Client: What is the target, and where does the antibody sit on it?

Consultant: It is a bacterial alpha/beta fold hydrolase, possibly just one domain. The modelled site spans two loops, neighboring strands and a helix.

Client: These are the sequences, numbered sequentially along each chain rather than by an antibody scheme.

Target: MKEKVVVDKAISLYTESFGDPAHEPIILIMGAMSSAVWWPDEFCSQLAKMGRYVIRYDHRDTGKSTSYEPGQAPYSVEELADDVVRVIDGYGLEAALLQS

Starting heavy and light variable domains: VH: EVQLVQSGRGLVRPGGSLRLSCAASGFFMIIQSMSWVRQGPGMGLEWVSTINRKGTKTYYVDSVKGRFTISRDNSKDTLFLHMTSLRAEDTAVYYCAKLMVTGLGHRFFVSWGQGTLVTVSS VL: DIVMTQSPSTLSASVGDRVTITCRASQSISDYLAWYQQKPGKAPKLLMYKASTLYTGVPSRFSGSGSGTEFTLTISSLQTDDFATYYCQKAIGNLLTFGPGTKVEIK

Folding the sequences together gives this model.
């Protein structure tokens, strides 16, 4: 497991990668309001052993990513796609699968 | 579900022009490099062209350079192939394909459109 | 440019047979090779990449081996669904050349 912080202006996204960069990259997207889409280390490691380059990231207002005061968050649900693109750009990837 | 839906068949005379389209659904096209691959009647597969995620880099097989232009409109999740100066040898089924690229540069095709038959005939 | 070749061009086999298809590159391509299956009238389907990494949903009877200039695709016990044409593809660089194909036919 490797850590990387992707920074784009005022947005800081904490990421973790698992497995071999020579494998198909897959980005795991955590649901903003649901623990049912939580991606534990064991799952990420098993997916990597099955032949994936696995990247997960903390959504804004979670974990080690940029957080805001209540009612001050400058993003909408539509802006979730922009954060995925930030992660892809930060890893220098030319393609990726998404899993939510 | 990932889907790539291509434009309908084209019939064109030698020297003519045609633009193929390929619409993506189930993913954001900006996260993918995209390609065109063709197959002549009774022939094998031939890679034709590739475009990177942001549309800033394009690549072509030598036989189509100067005649074909690959482009994309990421706001509409659509890929295009503009073909000019068409020849009989360009007769083929044209597939759009999602090009996966690993962090170490392995490039392979993971999803394909249904194919578009292009017939170049006098 | 790197030329990709395949052998045999056509192979006749029966259900249950072990089938081996060879792909050769004119220069070393390390493990940068993908394999595809195509049935008549259908788009190709990815079987594996990185010479031997099986793609999601592909049956375990398919396996790949090799590196450098010589690669093999093996079907351990041929099934009726496996009668198709198989293509290798150079997966390195910006020119994504396919091999000419190997047709697997019912005997």

Consultant: All the structures and binding effects here are predicted by a model, not measured at the bench.

Client: The first mutant has heavy G to P at position 103, heavy L to E at 104 and light Y to H at 55. What do the original residues touch?

Consultant: Heavy G103 shares a backbone hydrogen bond with target P21, heavy L104 contacts target P21 and A22, and light Y55 hydrogen-bonds to target E24. The mutant underperforms the start in silico, with no reliable placement. Proline lacks a backbone NH, which could matter, but the substitutions cannot be separated.

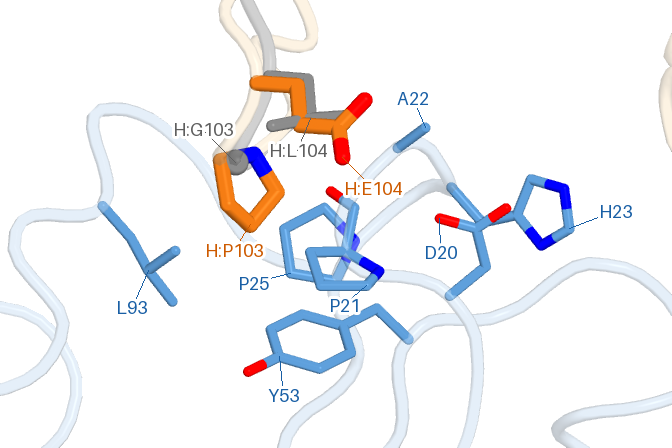
Heavy G to P at 103 and L to E at 104 near target P21 and A22, with old side chains gray, new ones orange and target residues blue. In every panel, a dashed line is a polar contact in that particular model; the description keeps to bonds found in a majority of the models.

Client: What about heavy R to F at position 53 with light Y to W at 55?

Consultant: Heavy R53, in CDR-H2, forms a salt bridge with target D89, hydrogen-bonds to the target L93 backbone and leans on target I88 and E94. Light Y55 meets target E24. The pair is predicted to bind far worse, and its orientation is uncertain. Phenylalanine cannot replace arginine's polar bonds, though tryptophan may also contribute.

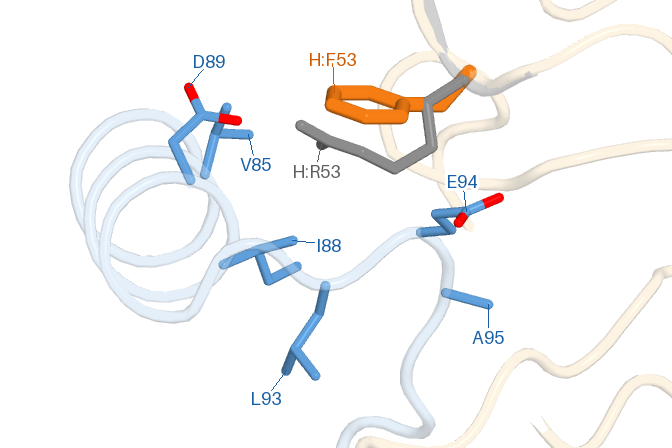
Heavy R to F at 53, overlaid on the earlier pose, near target I88, D89 and L93.

Client: And heavy F to L at position 28 with heavy G to A at 103?

Consultant: Heavy F28 rests on target A81, and heavy G103 bonds to target P21. This is a predicted gain, and both substitutions enter the current lead. Heavy L28 has no consistent partner, while heavy A103 keeps the backbone bond and adds packing against target P21 and Y53. Its methyl may fill a small gap, although neither change appears alone.

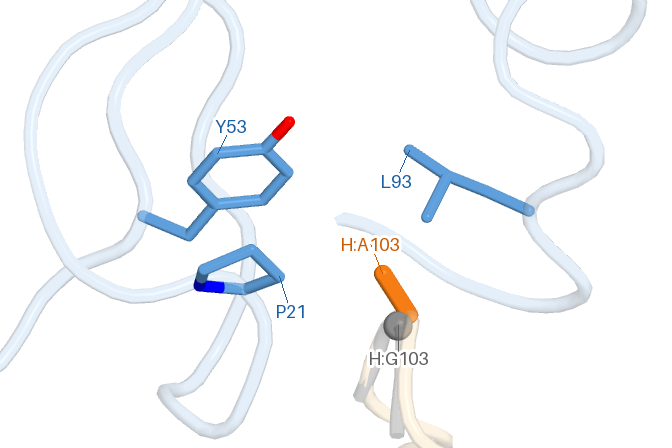
Heavy G to A at 103 beside target P21 and Y53.

Client: Suppose we combine heavy R to G at position 53, heavy V to M at 101 and light T to I at 53.

Consultant: Heavy R53 pairs with target D89, heavy V101 lies against target E94, and light T53 grazes target H23. The mutant comes out far behind the current lead in the prediction, without a dependable pose. Losing the arginine side chain is one plausible cause.

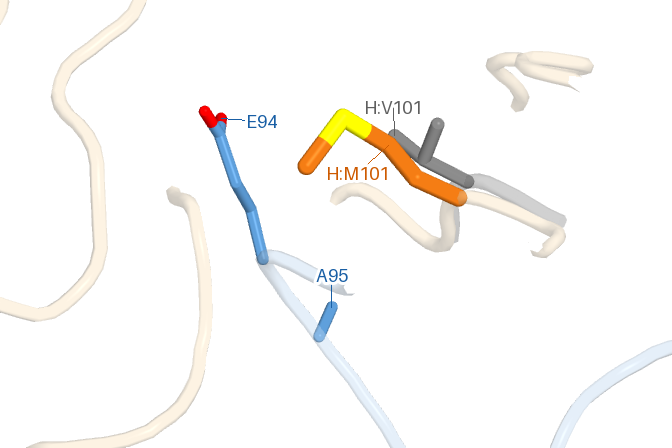
Heavy V to M at 101 beside target E94 and A95.

Client: What does heavy R to M at position 53 do alone?

Consultant: It replaces the residue linking target I88, D89, L93 and E94, and the result is a large predicted loss. The model settles on no clear arrangement. Methionine is long and flexible but uncharged, so arginine's charged, hydrogen-bonding tip probably matters more than its hydrocarbon stem.

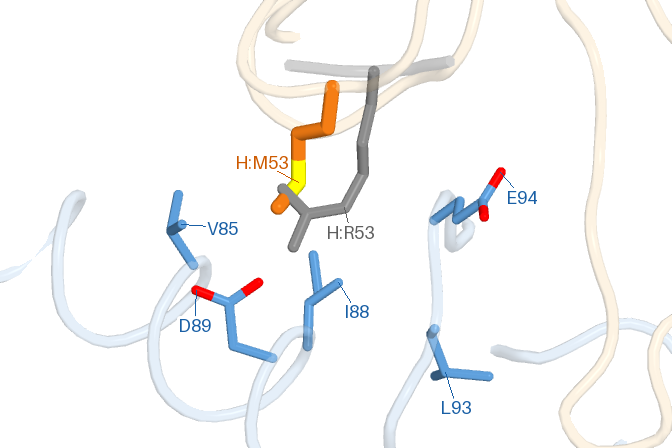
Heavy R to M at 53 near target I88, D89 and E94.

Client: How about heavy Q to N at position 32?

Consultant: Heavy Q32, in CDR-H1, hydrogen-bonds to the target A96 backbone. The substitution is computed to be unfavorable. Heavy N32 instead rests on target A95, probably because its amide, one carbon shorter, cannot reach. A new backbone bond between heavy L104 and target P21 does not compensate.

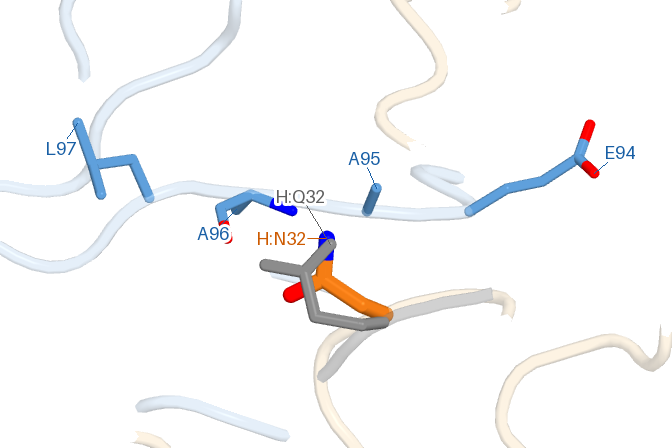
Heavy Q to N at 32 beside target A95 and A96.

Client: Take heavy R to Y at position 53 and heavy F to Y at 108.

Consultant: Heavy R53 has its salt bridge to target D89, while heavy F108 only brushes target E24. The mutant underperforms badly in silico and has no trustworthy pose. Tyrosine can donate a hydrogen bond but lacks the positive charge, a likely shortcoming at heavy 53.

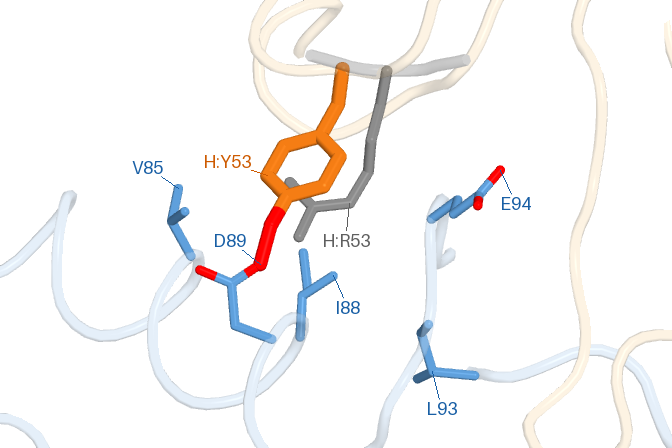
Heavy R to Y at 53 near target D89 and L93.

Client: And three heavy substitutions, Q to E at position 32, R to H at 53 and L to Y at 104?

Consultant: The originals meet target A96, D89 and P21, respectively. Predicted binding is far worse, and the interface is unresolved. Glutamate loses glutamine's hydrogen-bond donor, and histidine is shorter than arginine and mostly neutral. Any of the three could contribute.

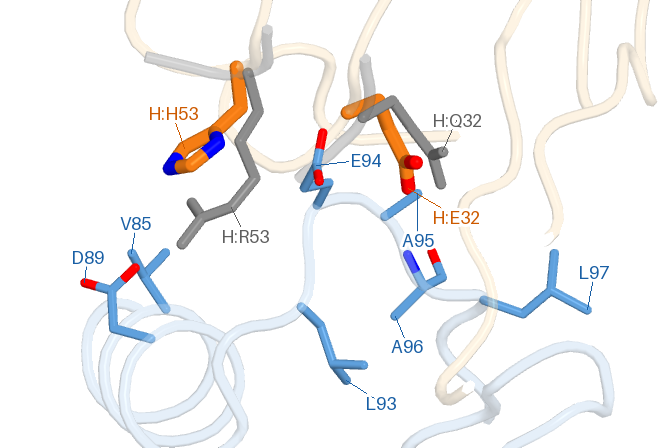
Heavy R to H at 53 and Q to E at 32, overlaid on the earlier pose, near target D89 and A96.

Client: What happens with heavy S to N at position 33?

Consultant: Heavy S33 grips the target E94 backbone through both its own backbone and its hydroxyl. The mutant comes out behind in the prediction. Heavy N33 hydrogen-bonds to target E94 but loses the backbone pairing, and heavy R53 leaves target I88. Serine's compactness probably suits this close approach.

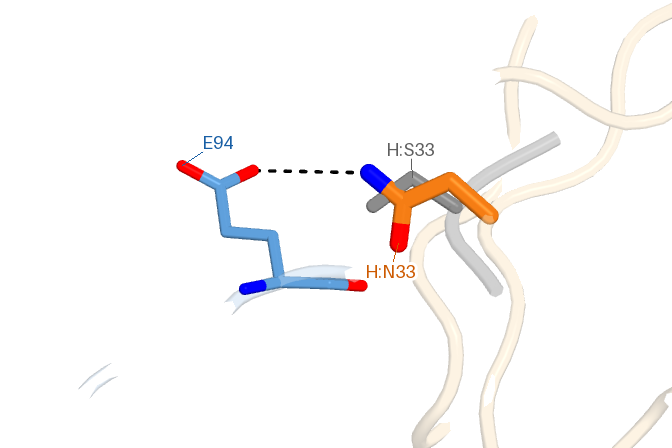
Heavy S to N at 33 beside target E94.

Client: Consider heavy R to E at position 53 with heavy L to F at 104.

Consultant: Heavy R53 faces target D89, and heavy L104 covers target P21 and A22. The combination is computed to be strongly unfavorable, with no convincing placement. Glutamate would put negative charge beside an acidic patch, so repulsion is plausible. The phenylalanine's share is unknown.

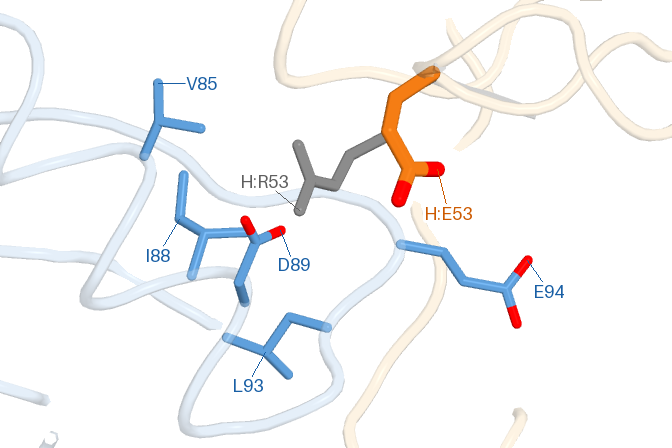
Heavy R to E at 53, overlaid on the earlier pose, near target D89 and E94.

Client: What of heavy A to G at position 103 with light Y to Q at 49?

Consultant: Heavy A103 touches target P21 and Y53. Light Y49, a framework residue, lies on target H23 and hydrogen-bonds to the target E24 and G51 backbones. This is a large predicted loss, leaving the pose undetermined. The starting design holds a pose with glycine, which casts suspicion on losing the tyrosine.

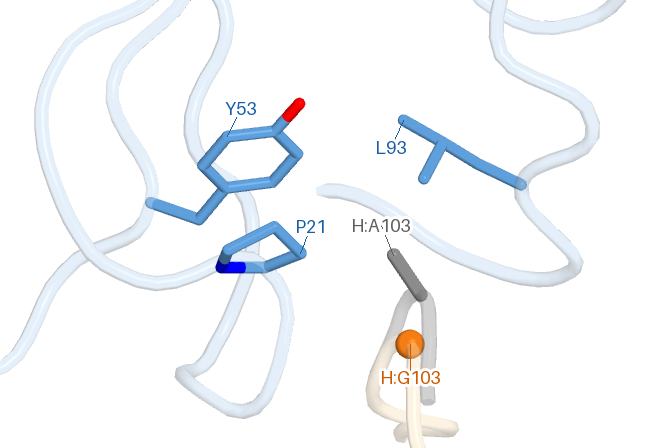
Heavy A to G at 103 beside target P21 and Y53.

Client: And heavy I to K at position 30, heavy M to F at 100 and light K to T at 50?

Consultant: Heavy I30 skims target V85, and light K50 contacts target A22. Heavy M100, in CDR-H3, nestles among target E24, P25, A95, A96 and L97. The mutant falls far behind in the prediction, and no firm pose emerges. A rigid ring may fit poorly where methionine bends, but that effect is not isolated.

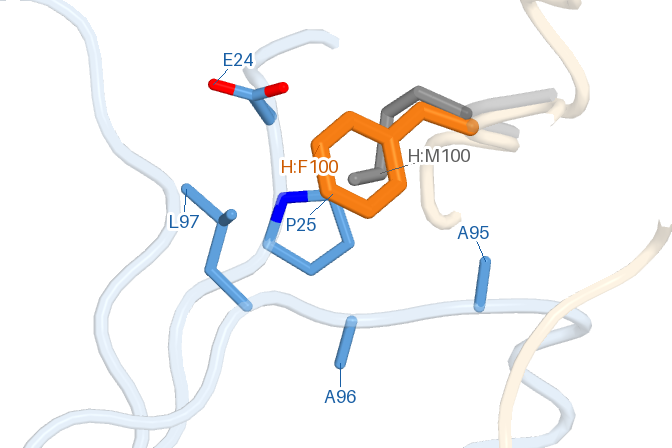
Heavy M to F at 100 among target P25, A95 and L97.

Client: How does heavy T to D at position 102 fare with light T to P at 53?

Consultant: Heavy T102 sits against target A22 and H23, and light T53 just reaches target H23. The pair is predicted to bind much worse and cannot be placed reliably. Aspartate near target E24 might be repelled, or proline might distort CDR-L2.

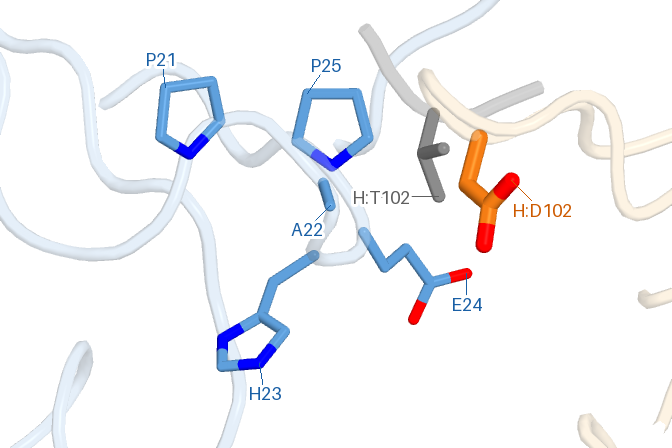
Heavy T to D at 102 near target A22, H23 and E24.

Client: What about light K to F at position 50 by itself?

Consultant: Light K50 rests on target A22. The mutant underperforms in silico. Light F50 finds no lasting contact, and heavy L104 loses target P21. Lysine's flexibility, or its charge near target D20, may suit this loop better.

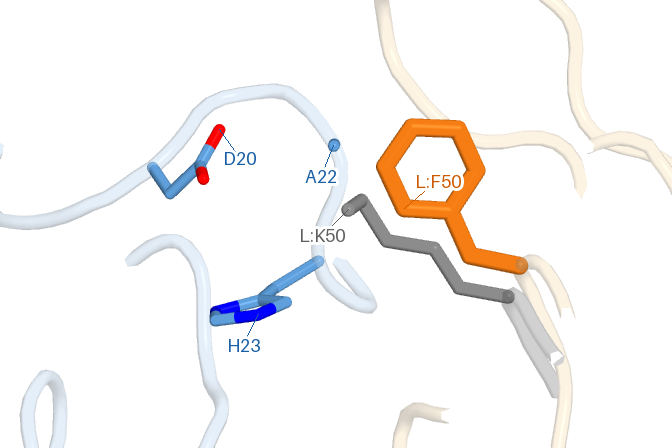
Light K to F at 50 near target D20 and A22.

Client: And heavy I to V at position 31?

Consultant: Heavy I31 packs against target I88 and L98 and shares a backbone hydrogen bond with target A96. Valine comes out ahead in the prediction and joins the current lead. It keeps the same contacts, so they do not explain the gain. The smaller side chain may simply fit more comfortably.

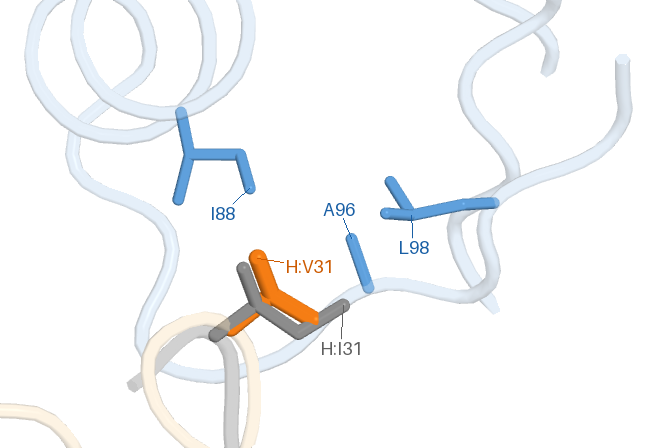
Heavy I to V at 31 beside target I88, A96 and L98.

Client: Now take heavy V to I at position 101, H to Y at 106 and V to T at 110.

Consultant: These CDR-H3 residues touch target E94, A22 and, faintly, E24, respectively. The mutant outperforms the current lead in silico, and all three substitutions carry forward. Each keeps its partner, yet heavy R107 loses its salt bridge to target E94, and light Y49 and T56 lose hydrogen bonds to target G51 and R52, respectively. Snugger packing is possible, but the contacts leave the gain unexplained.

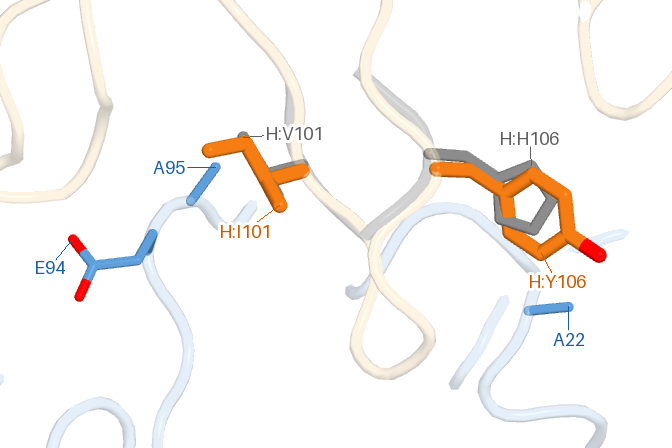
Heavy V to I at 101 and H to Y at 106 near target E94 and A22.

Client: What about heavy V to I at position 31 with heavy R to L at 53?

Consultant: Heavy V31 meets target I88, A96 and L98, and heavy R53 bridges to target D89. The pair is computed to be highly unfavorable. Heavy I31 keeps those contacts, but heavy L53 retains only packing on target E94. Its lost polar bonds probably dominate, alongside undoing the valine gain. Contacts gained by heavy L28, heavy R107 and light T56 do not offset this.

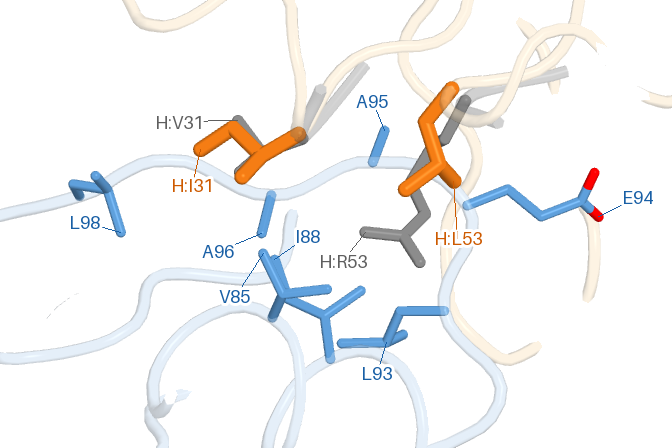
Heavy V to I at 31 and R to L at 53 near target I88, E94 and L98.

Client: And heavy S to D at position 33, L to M at 104 and Y to V at 106?

Consultant: Heavy S33 bonds to target E94, heavy L104 contacts target P21 and A22, and heavy Y106 lies on target A22. The predicted loss is large, despite added contacts from heavy L28 and light T56. Heavy D33 keeps the backbone pairing but loses the hydroxyl's bond and brings like charge close to target E94. Heavy M104 keeps its partners, while heavy V106 scarcely reaches target A22. Repulsion and thinner packing may both contribute.

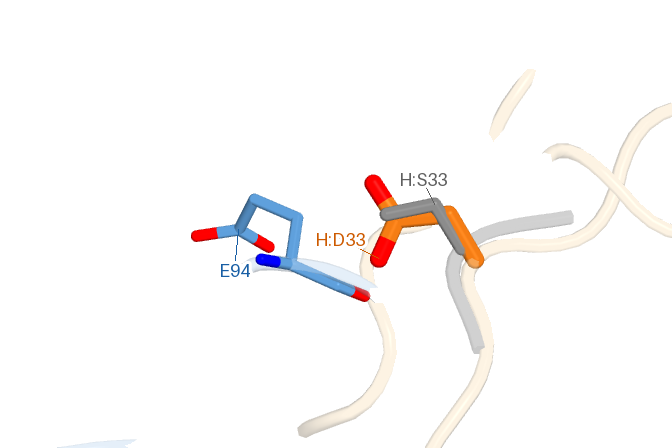
Heavy S to D at 33 beside target E94.

Client: Which design is best overall?

Consultant: The one with heavy L28, V31, I101, A103, Y106 and T110 and an unchanged light chain. It is predicted to bind far better than the start, with moderate confidence in its interface.

Its sequence is: VH: EVQLVQSGRGLVRPGGSLRLSCAASGFLMIVQSMSWVRQGPGMGLEWVSTINRKGTKTYYVDSVKGRFTISRDNSKDTLFLHMTSLRAEDTAVYYCAKLMITALGYRFFTSWGQGTLVTVSS VL: DIVMTQSPSTLSASVGDRVTITCRASQSISDYLAWYQQKPGKAPKLLMYKASTLYTGVPSRFSGSGSGTEFTLTISSLQTDDFATYYCQKAIGNLLTFGPGTKVEIK

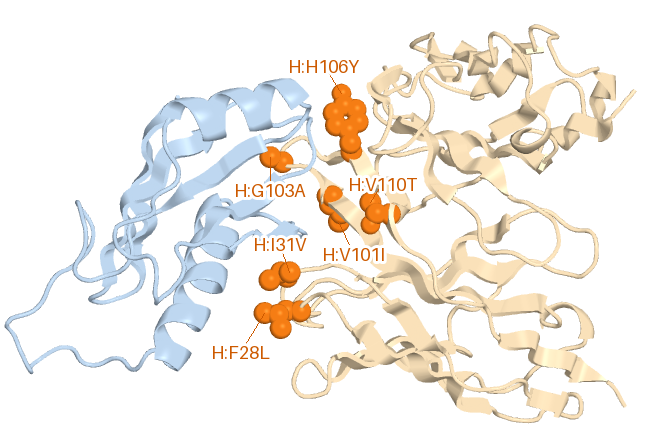
The final complex, with the target pale blue, the binder pale orange and side chains that differ from the start as orange spheres.

Client: So what does this target want from a binder?

Consultant: The predictions most clearly favor arginine at heavy 53, reaching target D89 and the target L93 backbone, with heavy K54 also pairing with that aspartate. Along target E94 to L98, they favor small, hydrophobic valine at heavy 31, glutamine's reach at heavy 32 and compact serine at heavy 33. Around target P21 to E24, light K50 is preferred to phenylalanine.

Evidence from combined substitutions is less certain, but supports flexible methionine at heavy 100, alanine at heavy 103, isoleucine at heavy 101, and tyrosine at heavy 106, light 49 and light 55. The predictions argue against removing the charge at heavy 53, placing acids near target D89 or E94, and disturbing the backbone hydrogen bonds of CDR-H1.